Biochemist: The target is a DUF465 domain-containing protein from Gammaproteobacteria: MRKHNKNLKADFNTSRSDLLRDKLLREISDYERQLAELKLNGNQVNFTMIQTYKELINARQAMLRRLPVHY

The starting nanobody is: DVQLVESGGGLVQPGGSLRLSCAASGFTFSDYAMGWFRQAPGKEREFIGAIGPVLGFTYYADSEQGRFTISRDNSKNTLYLQMNSLRPEDTAVYYCAKAKEPGAIYRGASGYDYWGQGTLVTVSS

The predicted pose of the binder on its target:
Amino acid sequence: MRKHNKNLKADFNTSRSDLLRDKLLREISDYERQLAELKLNGNQVNFTMIQTYKELINARQAMLRRLPVHY
Amino acid sequence: DVQLVESGGGLVQPGGSLRLSCAASGFTFSDYAMGWFRQAPGKEREFIGAIGPVLGFTYYADSEQGRFTISRDNSKNTLYLQMNSLRPEDTAVYYCAKAKEPGAIYRGASGYDYWGQGTLVTVSS
């Protein structure tokens, strides 16, 4: 990755990494929203469901941690 | 209507700690992700981190090096930022912000539709 005028760096490599970060964050957000909707609709949210959603979020969090400028 | 009020700013020595609070009203706080941003004099507003509404997933900017911790208490409609090992370059006005869509976590300011007026943190020896 080259460091020069802010425009080029932001427009190419940073933009692609930013898109992937936003995608992963949206997926995490969808899991949190799904839990909230289940509770609001009166559905029971049991331990197994919470653990499943935590695992899905943890996997995406691990991917986010591996998306530094260098990797 | 939606209102966010930051507090807890002040003058602190380098190496010190400070806890900021953001009191929220006018919306269902527990449905929305919340973010912390800051703006130093002469600079653009900078993302610090965000926290999800249900499971409390936290995401911090790449420049953050583990000195700041975001938390929330949905029973009190309050968002927190714990800042440790403060440095002069942390001097800024700190803002909390509400995400536009329920559950959605954003790392850019465009994802947030309501902002507090800010609380000033000054780190000076």

Structural biologist: Every structure and outcome here is a computed prediction, with no binding measurements behind it.

Biochemist: Numbering sequentially along each chain, what does valine in place of the binder's Ile105 do?

Structural biologist: It is predicted to be deleterious. Ile105, in CDR3, makes a backbone hydrogen bond with target Ser29, whereas the mutant cannot be placed reliably. Valine has the same backbone, so that bond alone doesn't explain the result.

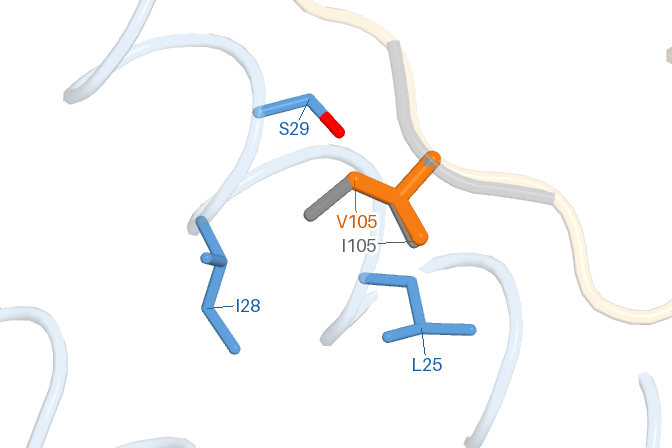
Valine (orange) in place of Ile105 (gray), overlaid on the parent pose near target Leu25, Ile28 and Ser29 (blue). Here and below, any dashes link polar atoms that lie close in one sampled model; the description keeps to bonds found in a majority of the models.

Biochemist: And leucine in place of Phe57, in CDR2?

Structural biologist: That is also predicted to be deleterious. Phe57 lies against target Leu25, Ile28, Ile57 and Gln61, with a backbone hydrogen bond to Glu32. Leucine yields no dependable pose, suggesting that hydrophobicity alone is insufficient here.

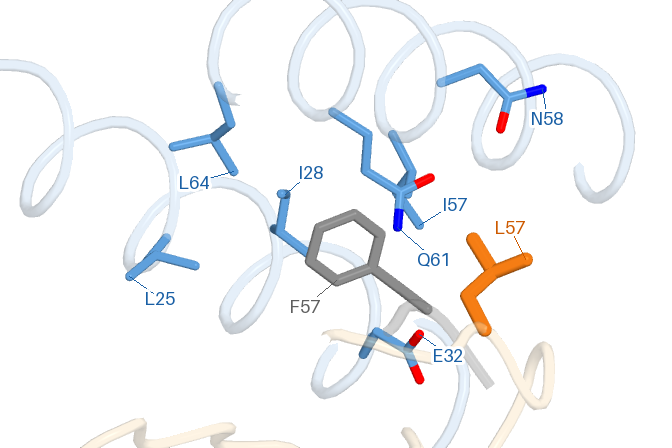
Leucine in place of Phe57, near target Leu25, Ile28, Ile57 and Gln61.

Biochemist: What about threonine in place of Leu55?

Structural biologist: This mutation is predicted to be beneficial and enters the parent sequence. Leu55, in CDR2, touches target Glu32, Leu35, Tyr53, Lys54 and Ile57. Threonine gives up Leu35 and Tyr53 but adds a hydrogen bond to Glu32 alongside the existing backbone one. Its hydroxyl probably suits this partly polar site.

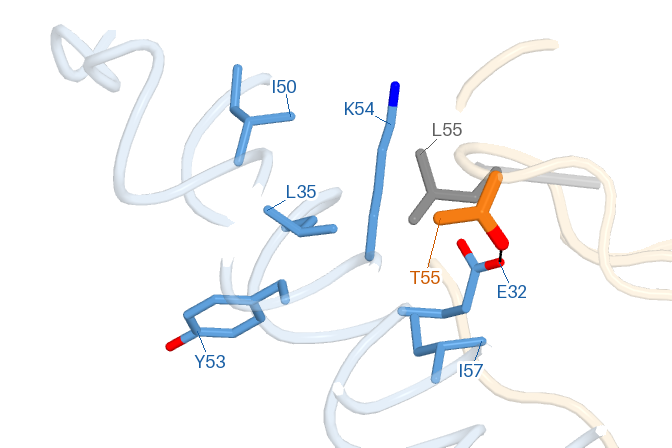
Threonine in place of Leu55, near target Glu32, Lys54 and Ile57.

Biochemist: Suppose we combine histidine in place of Phe57 with phenylalanine in place of Tyr59?

Structural biologist: The pair is predicted to be strongly deleterious. Phe57 covers the target patch around Ile28, and Tyr59 meets target Arg21, Leu25 and Leu64. The mutant's placement is uncertain, and either histidine's polarity or the missing tyrosine hydroxyl could be responsible.

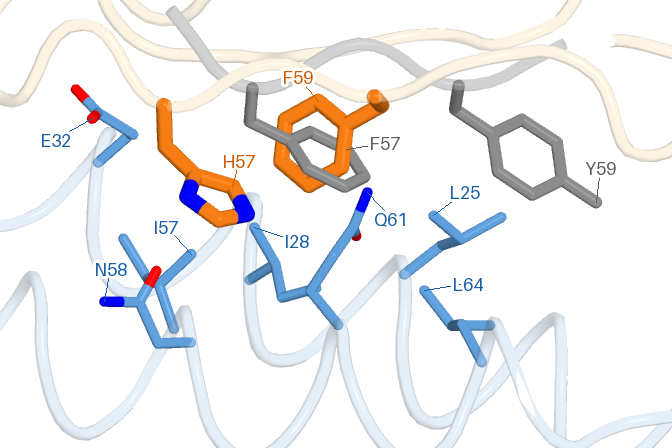
Histidine in place of Phe57 and phenylalanine in place of Tyr59, near target Leu25, Ile28 and Leu64.

Biochemist: How about asparagine in place of Gly52, with phenylalanine in place of Val54?

Structural biologist: Together they are predicted to be strongly deleterious. In the parent's CDR2, Gly52 grazes target Glu32, while Val54 makes a backbone hydrogen bond to it and rests on Leu35 and Ala36. No convincing complex emerges. Both replacements add bulk, so either might crowd the target helix.

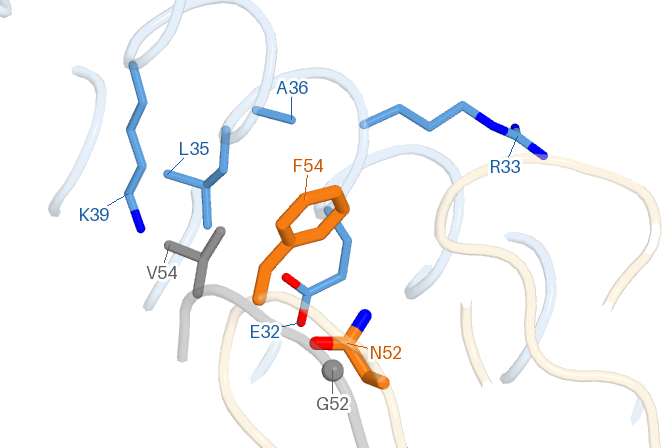
Asparagine in place of Gly52 and phenylalanine in place of Val54, near target Glu32, Leu35 and Ala36.

Biochemist: What does methionine in place of Tyr59 do?

Structural biologist: The predicted effect is deleterious. Tyrosine's contacts with target Arg21, Leu25 and Leu64 give way to an uncertain pose. A flexible chain may be a poor substitute for a flat ring there.

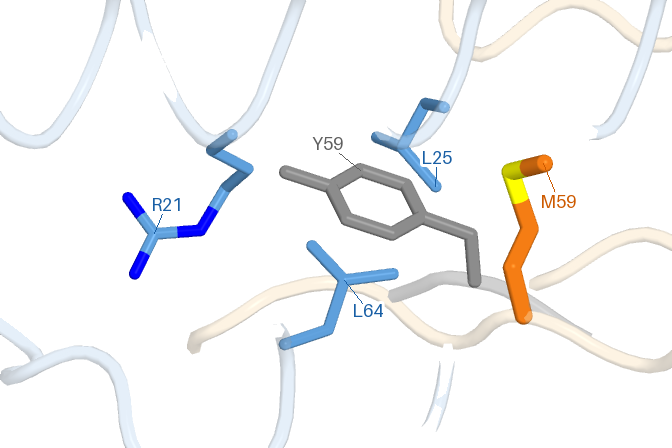
Methionine in place of Tyr59, near target Arg21, Leu25 and Leu64.

Biochemist: And asparagine in place of Val54, plus isoleucine in place of Tyr59?

Structural biologist: This mutant is predicted to be strongly deleterious, with no reliable placement. One mutation puts a polar group where valine meets target Leu35 and Ala36, and the other removes the ring lying on Leu25 and Leu64. Their effects can't be separated.

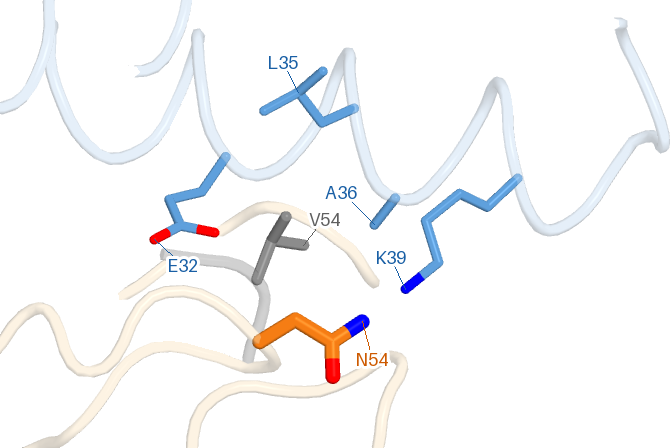
Asparagine in place of Val54, overlaid on the parent pose near target Leu35 and Ala36.

Biochemist: What happens with valine in place of Phe57?

Structural biologist: It is predicted to be beneficial and is carried forward. Valine keeps target Ile28 and Ile57 while releasing Leu25 and Gln61. Elsewhere, binder Val54 reaches target Lys39, and binder Ile105 reaches target Glu32. Since leucine fares poorly, valine's compact, beta-branched shape may be what lets the loops settle.

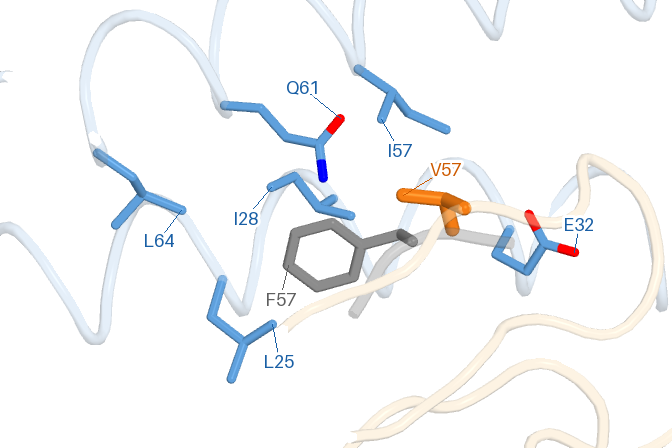
Valine in place of Phe57, near target Leu25, Ile28 and Ile57.

Biochemist: Then tryptophan in place of Val57?

Structural biologist: That is predicted to be strongly deleterious. Tryptophan adds target Leu25 to valine's contacts, but binder Val54 loses target Lys39 and Ile50, and binder Ala104 loses target Arg33. The large ring seems to gain local contact at the expense of the wider fit.

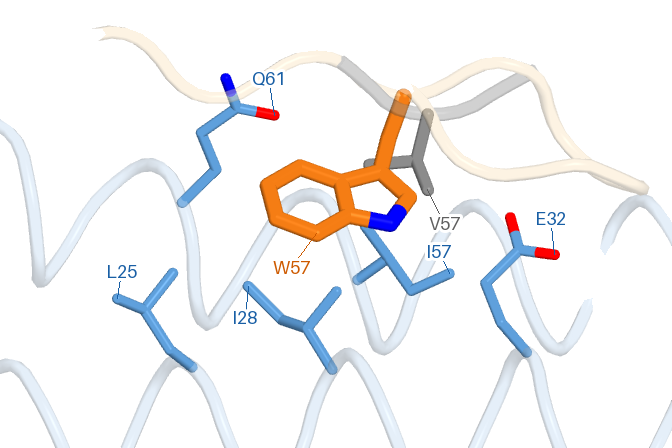
Tryptophan in place of Val57, near target Leu25, Ile28 and Ile57.

Biochemist: What about lysine in place of Gly56?

Structural biologist: Lysine is predicted to be beneficial, so it joins the parent sequence. Either residue at this CDR2 position only brushes target Glu32, and the contacts don't explain the gain.

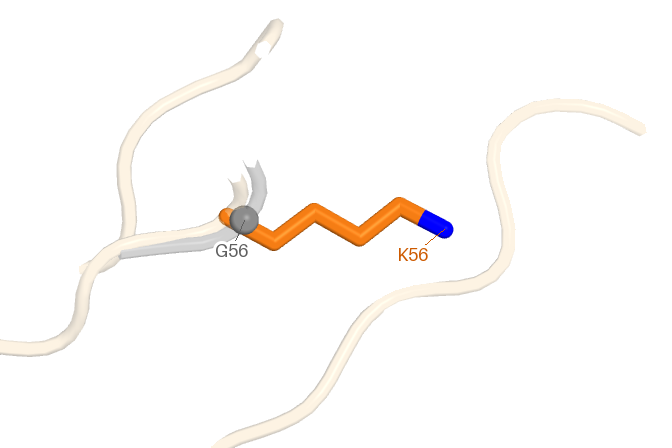
Lysine in place of Gly56, with no target residue close enough to draw.

Biochemist: And restoring leucine in place of Thr55?

Structural biologist: The reversal is predicted to be strongly deleterious. Leucine regains target Leu35 and Tyr53 but loses Ile57 and the side-chain hydrogen bond to Glu32. Binder Val54 and Val57 also lose target Ile50 and Ile28, respectively. New backbone bonds from binder Lys56 and Val57 to target Glu32 apparently don't compensate.

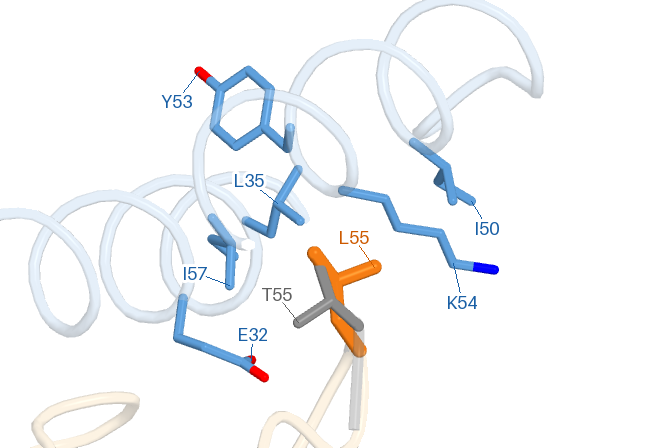
Leucine in place of Thr55, near target Glu32, Leu35 and Tyr53.

Biochemist: In CDR3, what does glutamate in place of Arg107 do?

Structural biologist: It is predicted to be neutral, and the parent sequence keeps arginine. Arg107 forms a salt bridge with target Asp22 but sits near the positive Arg21. Glutamate retains contact with target Leu25 and faces a like charge at Asp22 instead. With both charges nearby, neither sign seems preferred.

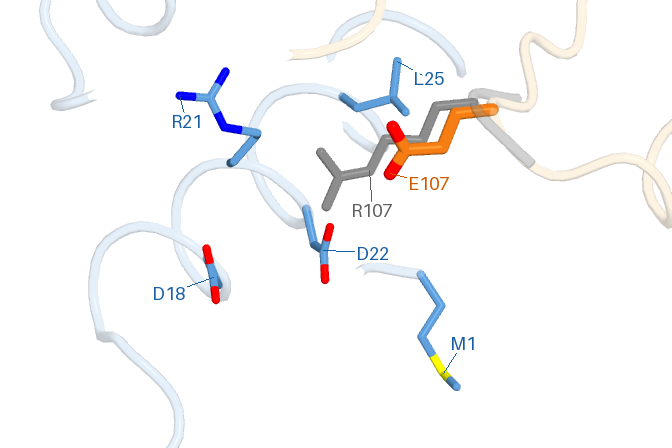
Glutamate in place of Arg107, near target Arg21, Asp22 and Leu25.

Biochemist: How about isoleucine in place of Val54, with aspartate in place of Arg107?

Structural biologist: The combination is predicted to be beneficial, and both mutations are kept. Isoleucine preserves valine's contacts with target Leu35, Ala36 and Ile50 and now leans on Glu32 too. Aspartate stays on target Leu25 but forfeits the Asp22 salt bridge. Binder Asp62 gains target Val69, while binder Ser30 loses a backbone bond to target Lys39. Fuller packing by isoleucine is plausible, but neither mutation can be credited alone.

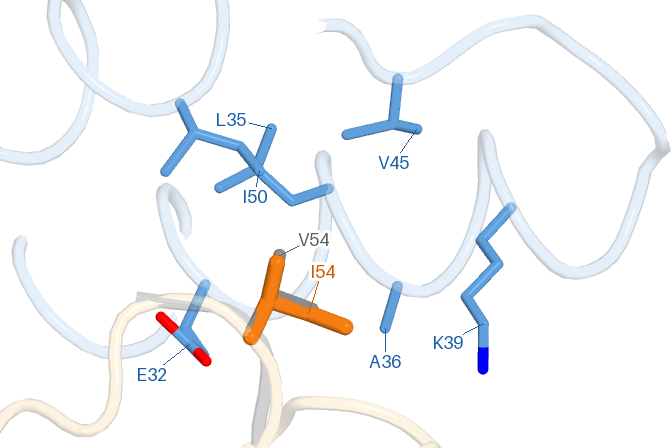
Isoleucine in place of Val54, near target Glu32, Leu35, Ala36 and Ile50.

Biochemist: And tryptophan in place of Tyr59?

Structural biologist: The prediction is neutral, so tyrosine stays. Tryptophan extends beyond target Leu25 and Leu64 to Arg21, Leu24 and Ile28, but binder Val57 loses target Gln61 and binder Asp62 loses target Val69. The gains and losses may cancel.

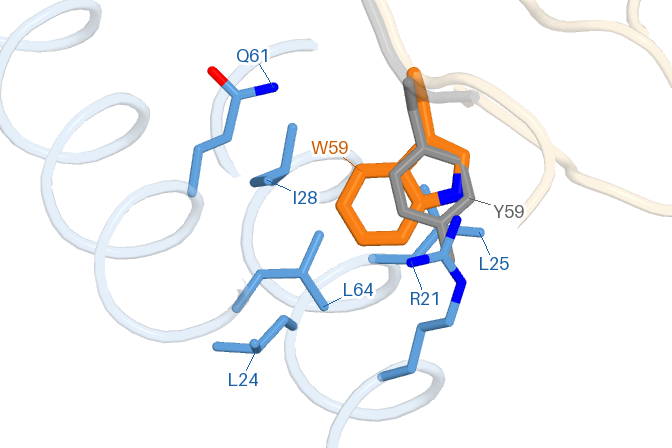
Tryptophan in place of Tyr59, near target Arg21, Leu24, Leu25 and Leu64.

Biochemist: What does serine in place of Ile54 do?

Structural biologist: It is predicted to be strongly deleterious. Isoleucine nestles among target Glu32, Leu35, Ala36 and Ile50, whereas serine leaves the pose unresolved. It is probably too small and polar for that largely nonpolar patch.

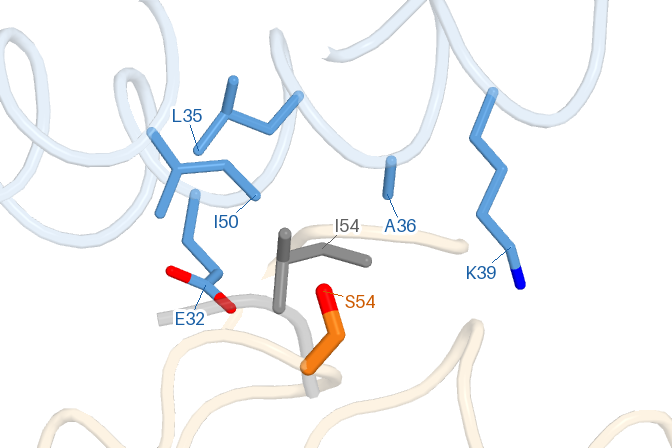
Serine in place of Ile54, overlaid on the parent pose near target Leu35, Ala36 and Ile50.

Biochemist: And phenylalanine in place of Val57?

Structural biologist: Restoring the ring is predicted to be deleterious. Both residues touch target Ile28, Ile57 and Gln61, but binder Asp31 loses target Leu40 and binder Asp62 loses target Val69. Bulk here again seems to disturb distant contacts.

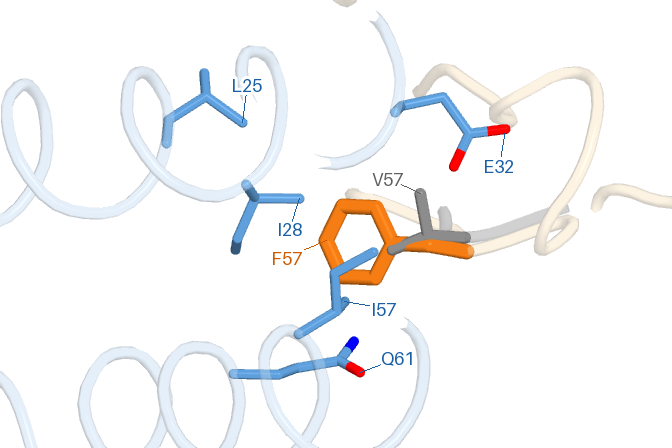
Phenylalanine in place of Val57, near target Ile28, Ile57 and Gln61.

Biochemist: Which design is best overall?

Structural biologist: The one carrying Ile54, Thr55, Lys56, Val57 and Asp107, which is predicted to be far better than the start and has a confidently modelled interface: DVQLVESGGGLVQPGGSLRLSCAASGFTFSDYAMGWFRQAPGKEREFIGAIGPITKVTYYADSEQGRFTISRDNSKNTLYLQMNSLRPEDTAVYYCAKAKEPGAIYDGASGYDYWGQGTLVTVSS

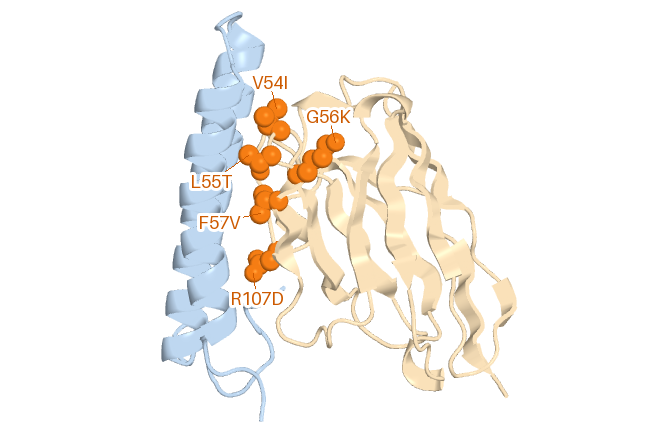
The final complex, with the target pale blue, the binder pale orange and side chains differing from the start as orange spheres.

Biochemist: So what does this target want from a binder?

Structural biologist: The predictions favor an interface centered on CDR2. It has a branched hydrophobic residue at 54 against target Leu35, Ala36 and Ile50, threonine at 55 hydrogen-bonded to target Glu32, compact valine at 57 on target Ile28 and Ile57, and tyrosine or tryptophan at 59 over target Leu25 and Leu64. Around that core, binder Asp31, Glu44 and Asp62 form modelled salt bridges with target Lys39, Lys6 and Arg21, respectively.

The predictions also favor isoleucine at binder position 105 and, for unclear reasons, lysine at 56, while 107 tolerates either charge. They argue against a small polar residue at 54, leucine at 55, leucine or large rings at 57, and loss of the aromatic ring at 59.